An aspartate on an exposed helix, flanked by arginines and a second aspartate, marked the centre of the site studied here. The target was a carrier domain-containing protein from Actinomycetes, possibly a single domain of it, and the binder was a nanobody.

Target sequence: MSENDRVLVDALTDLVRRTAYQICGEQPGVPQPEQLSDLDSFSVVQVLLELEKSTELMLLEELGSFRGSTFEELAENIVEIARDRNATPELAGRVRDLASSDQAPSA

Starting nanobody: QVQLVESGGGLVQAGGSLRLSCAASGFIDGISVMYWYRQAPGKEREWVAAISTRTGSTEYADSVKGRFTISRDNAKNTVYLQMNSLKPEDTAVYYCYVFYDGDYWGQGTQVTVSA

Predicted starting complex, target first:
């Protein structure tokens, strides 16, 4: 993995973690996960669907062979999907746009 | 919960330099990237720079590349933005940002670059 992708991988790690926290937080009695493998298979599908929306990548289709257990491992695979399509600049921009399109701090 | 406090803004003449600081506190374990954004009056907030808290790798917006340097001090949980060769177009409120279990913004620090 090139050094230019390290910030992107790390940004996506944060997004994956936040998404997992949101999916689990919506379920009564489900603890906040420490890693991706803490989620049951239904919750993983929910995380991937939400990430497809955020990244505009076909993650359910592309990640059929994914075997990782950590948020970083999933993020690395997402970046590789984007790299295979020469789309890492677009992915990086979209991740940054999530922050820019969110509410601005009050003046 | 994460708290971010920016400092170091001010008024400077074009060609001058400023160094901004962002002190992070609270539950900062597990945050992988810290960011600087800026917002000029009447404009959308724009990304300026990012740094990995894990590796120190950096990225910059094209408009500041070569002039601004982001750095960090993990012992103090502090991120810096060294701004050199400042232009009037750099005039904005500068915000520190992290993306964790939610969006966390600092209060902002005003940078004004006079011609």
């Amino acid at each position: 993995m090139s050094e230019n992708d390290r910030v992107l991988v790390d940004a996506l790690t944060d997004l994956v973690r936040r998404t997992a926290y949101q999916i689990c937080g919506e379920q009564p009695g489900v603890p906040q996960p420490e890693q991706l493998s803490d989620l049951d298979s239904f919750s993983v599908v929910q995380v991937l669907l939400e990430l497809e929306k955020s990244t505009e990548l076909m993650l359910l289709e592309e990640l059929g062979s994914f075997r990782g257990s950590t948020f970083e491992e999933l993020a690395e695979n997402i970046v590789e999907i984007a790299r295979d399509r020469n789309a890492t600049p677009e992915l990086a921009g979209r991740v940054r746009d999530l922050a820019s399109s969110d509410q601005a701090p009050s003046a | 919960q994460v708290q971010l406090v920016e400092s170091g803004g001010g008024l400077v003449q074009a060609g001058g330099s400023l160094r901004l600081s962002c002190a992070a506190s609270g539950f900062i374990d597990g945050i992988s990237v810290m960011y600087w954004y800026r917002q000029a009056p009447g404009k959308e907030r724009e990304w300026v720079a990012a740094i990995s808290t894990r590796t120190g790798s950096t990225e910059y917006a094209d408009s500041v590349k070569g002039r601004f340097t982001i750095s960090r001090d993990n012992a103090k949980n502090t991120v810096y933005l060294q701004m050199n060769s400042l232009k009037p177009e750099d005039t904005a409120v500068y915000y520190c940002y992290v993306f964790y279990d939610g969006d966390y913004w600092g209060q902002g620090t005003q940078v004004t670059v006079s011609a």

Residues were numbered sequentially along each chain, not by an antibody scheme. Every structure was predicted and every binding outcome computed, with nothing measured. Each mutant was built on, and compared with, the best design so far, called the baseline. All replacements were in the binder.

## Mutant 1: Gly30Asn/Phe99Trp

In CDR1, the Gly30 backbone hydrogen-bonded to target Arg17, while Phe99 in CDR3 packed against target Asp14, Leu15 and Arg18. After Gly30Asn/Phe99Trp, the predicted affinity was lower. Asn30 made no stable contact, Trp99 lost target Leu15, and binder Ser32 and Val33 lost their backbone hydrogen bonds to target Asp14. Either replacement could have displaced CDR1.

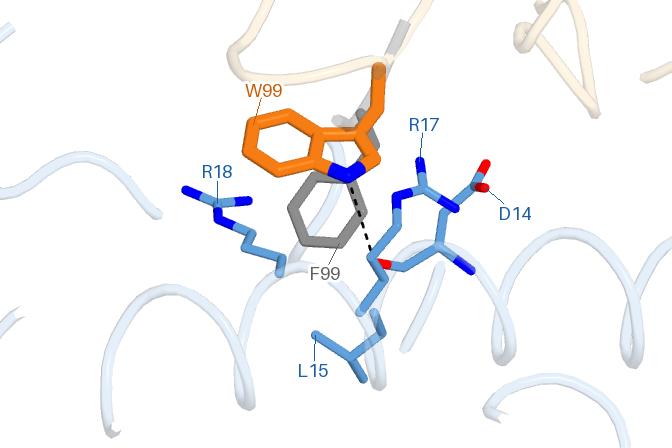
Phe99Trp is shown with the old side chain in gray, the new one in orange, and target Asp14, Leu15, Arg17 and Arg18 in blue. The close-ups each come from a single predicted structure, whose polar contacts are dashed; the text counts only contacts that most of the models share.

## Mutant 2: Asp103Met

Asp103 in CDR3 formed a salt bridge with target Arg18 but lay near the like charge of target Asp102. Asp103Met was evaluated for its effect on binding, and the prediction was unfavorable. Methionine packed against target Asp102, but the salt bridge and both CDR1 backbone bonds to target Asp14 disappeared. These losses probably outweighed any relief of repulsion.

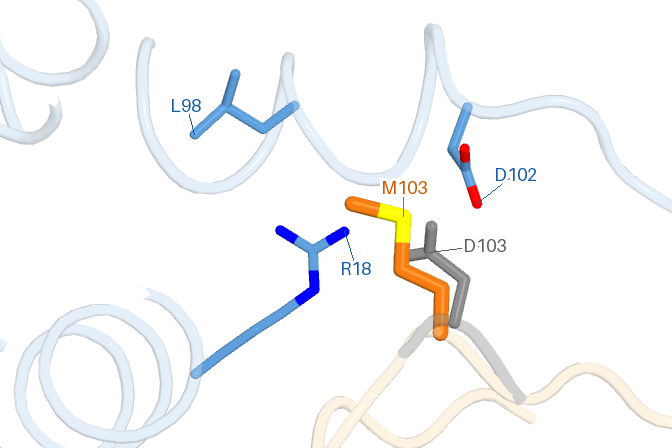
Asp103Met is shown with target Arg18, Leu98 and Asp102.

## Mutant 3: Tyr100Asn/Gly102Tyr

Within CDR3, Tyr100 rested on target Arg17 and Gly102 grazed target Arg18. Computationally, the binder carrying Tyr100Asn/Gly102Tyr bound comparably to the baseline and was not kept. Asn100 only brushed target Arg18, Tyr102 found no lasting partner, and binder Val33 lost its bond to target Asp14. Neither CDR3 side chain appeared to contribute much.

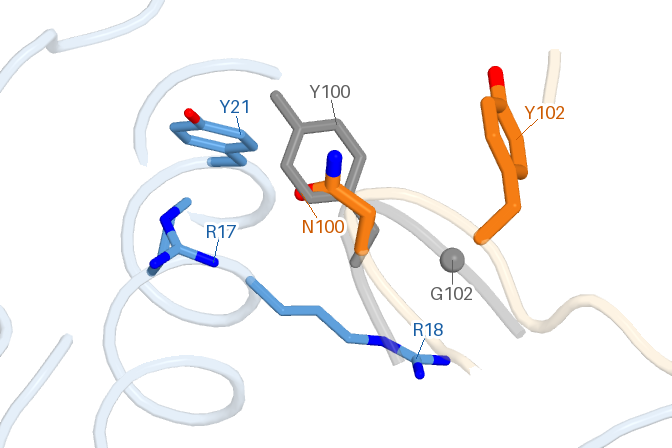
Tyr100Asn/Gly102Tyr is shown with target Arg17, Arg18 and Tyr21.

## Mutant 4: Gly30Pro

Gly30 reached target Arg17 through a backbone hydrogen bond. With Gly30Pro applied, modelled binding was reduced. Pro30 held no consistent contact, and binder Ser32 lost its backbone bond to target Asp14. Proline restricts the backbone, which may have suited CDR1 poorly in this sequence context.

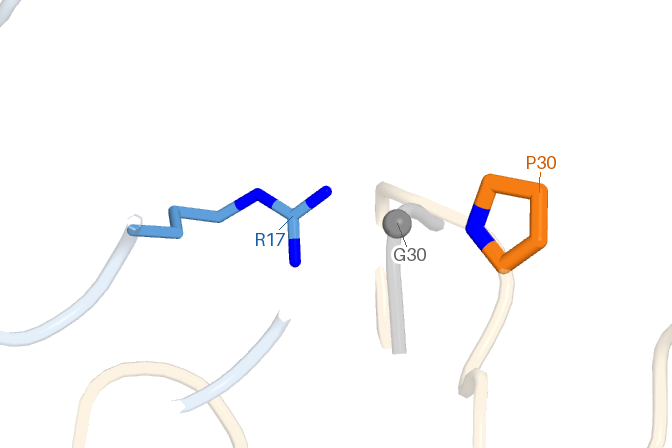
Gly30Pro is shown with target Arg17.

## Mutant 5: Tyr100Val/Asp103His

Tyr100 lay against target Arg17, and Asp103 paired with target Arg18. The sequence containing Tyr100Val/Asp103His was predicted to bind about as tightly as the baseline, which stood. Val100 made a backbone bond to target Arg17, His103 packed on target Ala99 and Asp102, and binder Trp105 reached target Ala104. These gains may have offset the lost salt bridge and several lost CDR1 contacts.

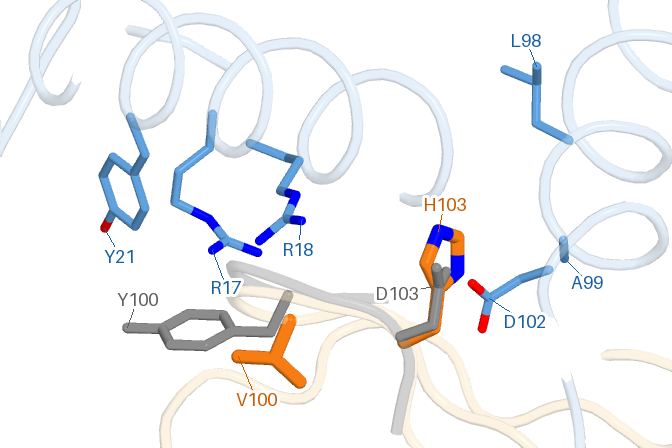
Tyr100Val/Asp103His is shown with target Arg17, Arg18, Tyr21, Leu98, Ala99 and Asp102.

## Mutant 6: Gly30Arg/Val33Lys

In CDR1, Gly30 bonded to target Arg17, while Val33 packed on target Asp10 and Ala11 and made a backbone bond to target Asp14. Predicted binding strength for Gly30Arg/Val33Lys was far lower than for the baseline. No reliable complex emerged. Charge repulsion from target Arg17 or crowding at position 33 was plausible, but the pair could not distinguish them.

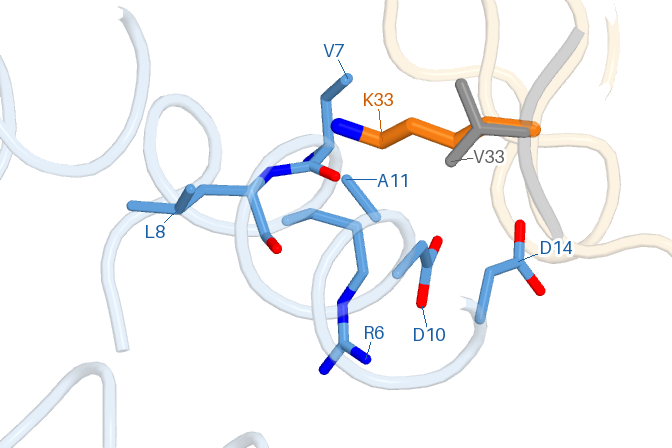
Val33Lys is laid onto the earlier pose, with target Arg6, Val7, Leu8, Asp10, Ala11 and Asp14.

## Mutant 7: Ser32Leu

Ser32 in CDR1 packed on target Asp10 and hydrogen-bonded to target Asp14 through both side chain and backbone. After Ser32Leu, the predicted affinity was higher, and this mutant became the baseline. Leucine kept the backbone bond and packed across target Asp10, Thr13 and Asp14, while binder Tyr100 gained a backbone bond to target Arg17. Covering more of the helix was apparently worth more than the hydroxyl's hydrogen bond.

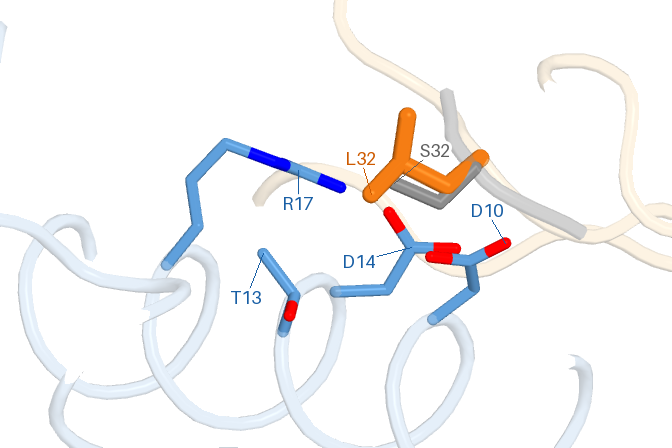
Ser32Leu is shown with target Asp10, Thr13, Asp14 and Arg17.

## Mutant 8: Gly30Pro/Ser52Thr

Gly30 now only skimmed target Asp14 and Arg17, and Ser52 in CDR2 hydrogen-bonded to target Asp10. Gly30Pro/Ser52Thr was evaluated, and the computed effect on binding was favorable, so both replacements were carried forward. Pro30 packed against target Arg17 and bonded to it through the backbone. Thr52 traded the hydrogen bond for packing on target Arg6, Val7 and Asp10, plausibly aided by its extra methyl group. Proline had been unfavorable in mutant 4, so either its new context suited it or threonine compensated.

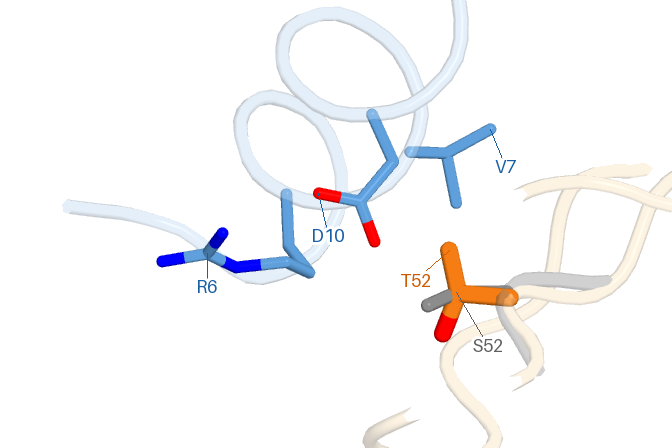
Ser52Thr is shown with target Arg6, Val7 and Asp10.

## Mutant 9: Phe99Ile

In this baseline, Phe99 packed on target Asp14 and Val95, with a backbone bond to target Arg17. Computationally, the binder carrying Phe99Ile bound more favorably and became the baseline. Isoleucine retained that bond and packed on target Asp14 and Arg18. A compact branched side chain may have fitted beside the helix better than an aromatic ring, although the contacts alone did not explain the gain.

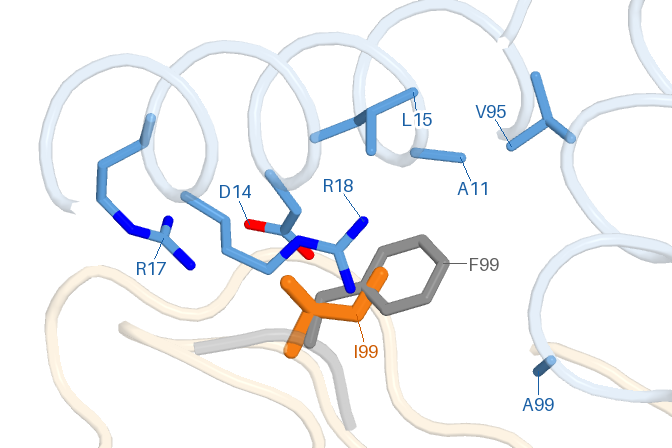
Phe99Ile is shown with target Ala11, Asp14, Leu15, Arg17, Arg18, Val95 and Ala99.

## Mutant 10: Tyr35Phe/Asp101Ser

Tyr35 in CDR1 made marginal contact with target Ala11, and Asp101 in CDR3 packed on target Tyr21. With Tyr35Phe/Asp101Ser applied, modelled binding was sharply reduced. The binder could not be placed with confidence. The pair removed a hydroxyl and a negative charge, but the modest original contacts did not account for so large an effect.

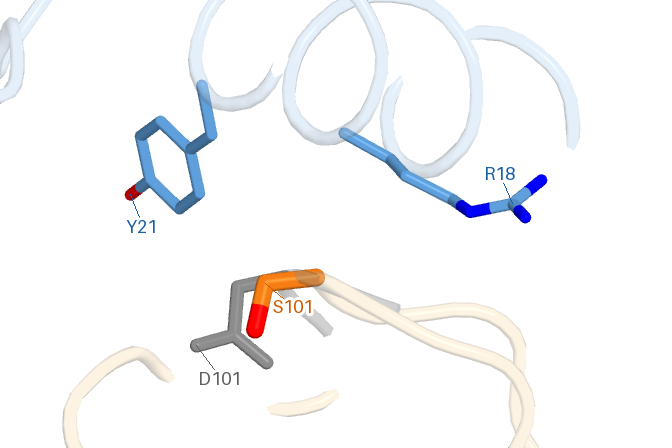
Asp101Ser is shown with target Arg18 and Tyr21.

## Mutant 11: Glu59Trp

Glu59 in CDR2 packed against target Val7. The sequence containing Glu59Trp was predicted to bind far more loosely, and it gave no dependable pose. The indole may have been too bulky for the start of the target helix, or the lost charge may have mattered.

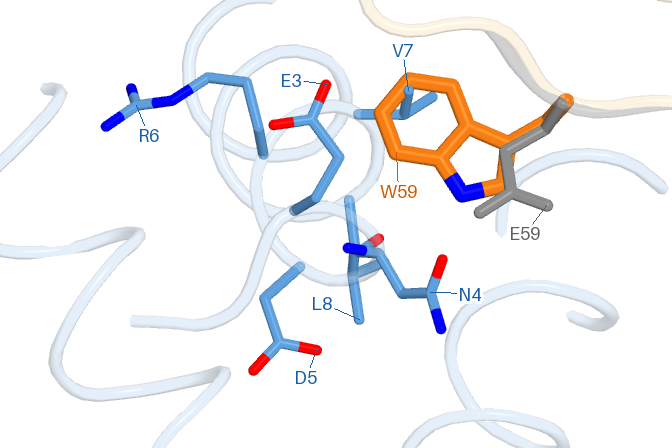
Glu59Trp is laid onto the earlier pose, with target Glu3 through Leu8.

## Mutant 12: Arg54Gly/Asp101Ser

Arg54 in CDR2 formed salt bridges with target Asp10 and Glu72 despite lying near target Arg6, and Asp101 rested on target Tyr21. Computed binding strength for Arg54Gly/Asp101Ser was far lower than for the baseline, with the complex left uncertain. Loss of the salt bridges was a likely cause, though Asp101Ser, shared with mutant 10, could also have contributed.

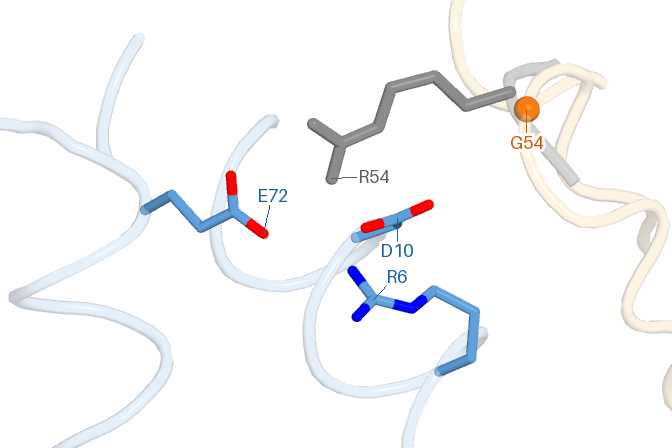
Arg54Gly is laid onto the earlier pose, with target Arg6, Asp10 and Glu72.

## Mutant 13: Ser57Lys

Ser57 in CDR2 hydrogen-bonded to target Glu3 and packed on target Arg6. After Ser57Lys, the predicted affinity was about the same, and serine was retained. Lysine kept the packing and formed a salt bridge with target Glu3, while binder Glu59 gained another with target Arg96. Ion pairs at an interface edge often barely repay the cost of shedding water, which may have applied here.

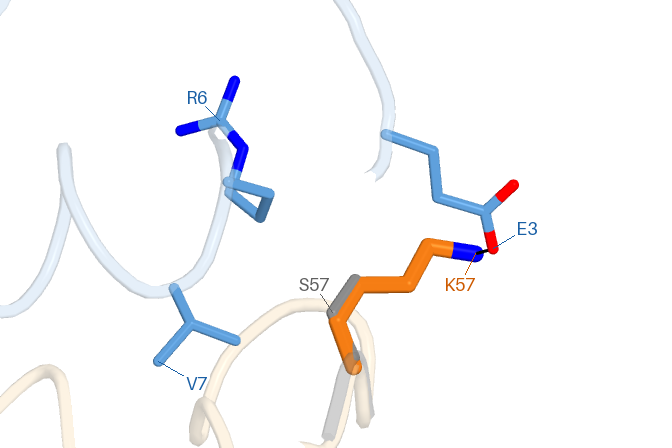
Ser57Lys is shown with target Glu3, Arg6 and Val7.

## Mutant 14: Arg54Tyr

Arg54 bridged the carboxylates of target Asp10 and Glu72. Arg54Tyr was evaluated, and the predicted effect on binding was strongly unfavorable. No credible pose was obtained. Tyrosine offered bulk and a hydrogen-bond donor but no charge, suggesting that this acidic pair needed a cation.

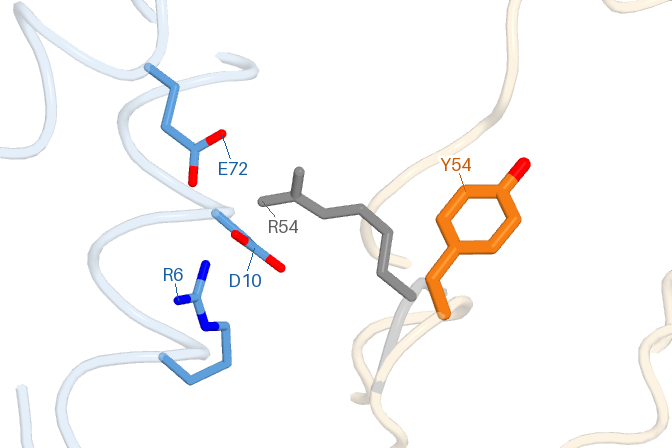
Arg54Tyr is laid onto the earlier pose, with target Arg6, Asp10 and Glu72.

## Mutant 15: Leu32Phe/Val33Glu

Leu32 and Val33 together covered target Asp10, Ala11, Thr13 and Asp14. Computationally, the binder carrying Leu32Phe/Val33Glu bound much less favorably than the baseline, with no well-defined complex. Glutamate would have brought a negative charge close to two target aspartates, although crowding by phenylalanine could not be excluded.

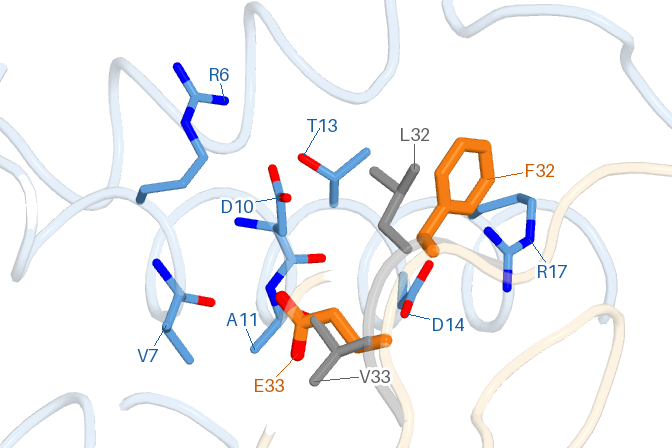
Leu32Phe/Val33Glu is laid onto the earlier pose, with target Arg6, Val7, Asp10, Ala11, Thr13, Asp14 and Arg17.

## Mutant 16: Pro30Asn

Pro30 both packed on target Arg17 and made a backbone bond to it. With Pro30Asn applied, modelled binding was maintained, and proline stayed in the baseline. Asparagine preserved the bond without the packing. The ring therefore seemed dispensable, pointing to Thr52 as the likelier source of the gain in mutant 8.

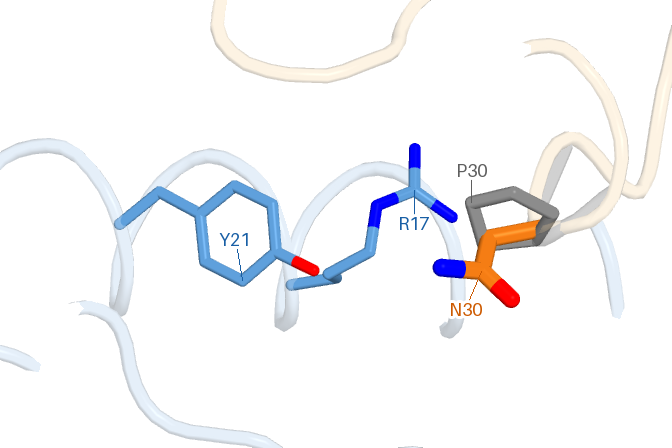
Pro30Asn is shown with target Arg17 and Tyr21.

## Mutant 17: Val33Lys

Val33 sat against target Asp10 and Ala11, its backbone bonded to target Asp14. The sequence containing Val33Lys was predicted to bind far more loosely and lacked a trustworthy pose. This replacement alone could thus have explained mutant 6. With both lysine and glutamate appearing in much weaker predictions, the position probably needed a small nonpolar side chain despite the acids nearby.

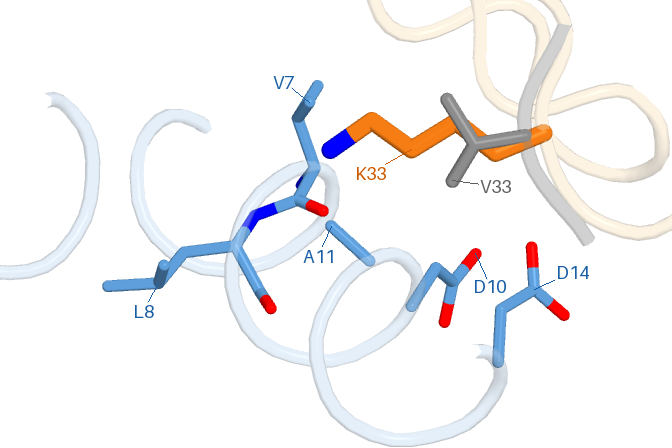
Val33Lys is laid onto the earlier pose, with target Val7, Leu8, Asp10, Ala11 and Asp14.

## Mutant 18: Arg54Val

Arg54 paired with target Asp10 and Glu72 beside the like charge of target Arg6. Predicted binding strength for Arg54Val was far lower than for the baseline, and the pose was unresolved. Glycine, tyrosine and valine differed widely in size but all lacked charge, implicating the lost salt bridges.

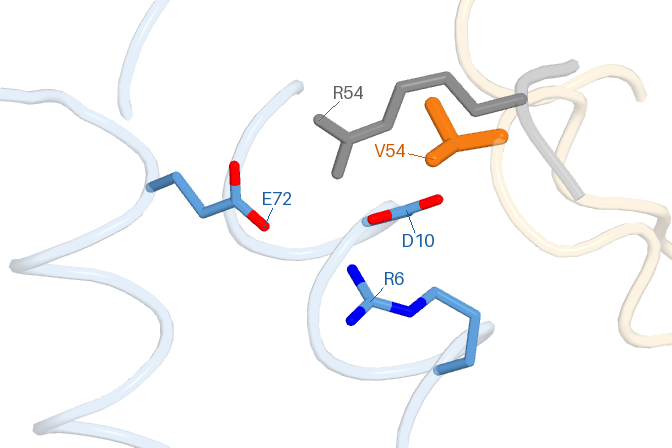
Arg54Val is laid onto the earlier pose, with target Arg6, Asp10 and Glu72.

## Mutant 19: Leu32Ser/Ile99Phe

Leu32 covered target Asp10, Thr13 and Asp14, and Ile99 contacted target Asp14, Arg17 and Arg18. After Leu32Ser/Ile99Phe, which restored two starting residues, the predicted affinity was much lower. Ser32 only hydrogen-bonded to target Asp14, and Phe99 packed on target Asp14, Leu15 and Arg18. Binder Pro30 lost target Arg17, and binder Val33 lost its backbone bond. Together with mutants 7 and 9, this suggested that the two aliphatic side chains helped seat the loops on the helix.

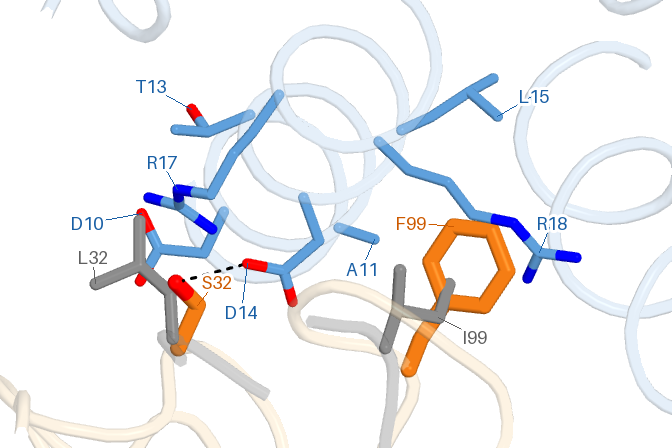
Leu32Ser/Ile99Phe is shown with target Asp10, Ala11, Thr13, Asp14, Leu15, Arg17 and Arg18.

## Final design and target preferences

The best design was mutant 9, carrying Gly30Pro/Ser32Leu/Ser52Thr/Phe99Ile. It was predicted to bind far better than the starting nanobody, with a confidently modelled interface.

Final nanobody: QVQLVESGGGLVQAGGSLRLSCAASGFIDPILVMYWYRQAPGKEREWVAAITTRTGSTEYADSVKGRFTISRDNAKNTVYLQMNSLKPEDTAVYYCYVIYDGDYWGQGTQVTVSA

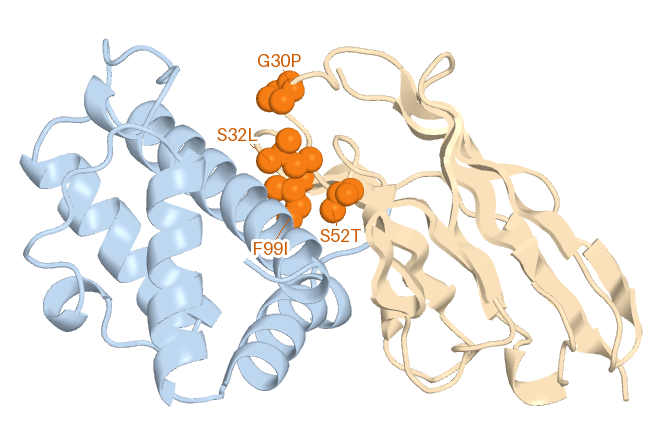
The whole final complex is shown with the target in pale blue, the binder in pale orange and the replaced side chains as orange spheres.

The predictions favored nonpolar packing along the target helix from Arg6 to Arg18, despite its many charges. On the binder, this meant leucine at 32, valine at 33, isoleucine at 99 and probably threonine at 52, alongside backbone hydrogen bonds to target Asp14 and Arg17. They also strongly favored arginine at 54, facing target Asp10 and Glu72. Binder framework residues Tyr37, Arg45, Trp47, Tyr95 and Trp105 contacted the target between Arg96 and Pro105 but were never varied.

Binder positions 30, 57, 100 and 102 tolerated some replacements without predicted gain, and the effect at 30 depended on context. The predictions argued against long charged side chains at 33, neutral ones at 54, tryptophan at 59 and methionine at 103. Both mutants containing Asp101Ser also fared very poorly, although that replacement was never tested alone.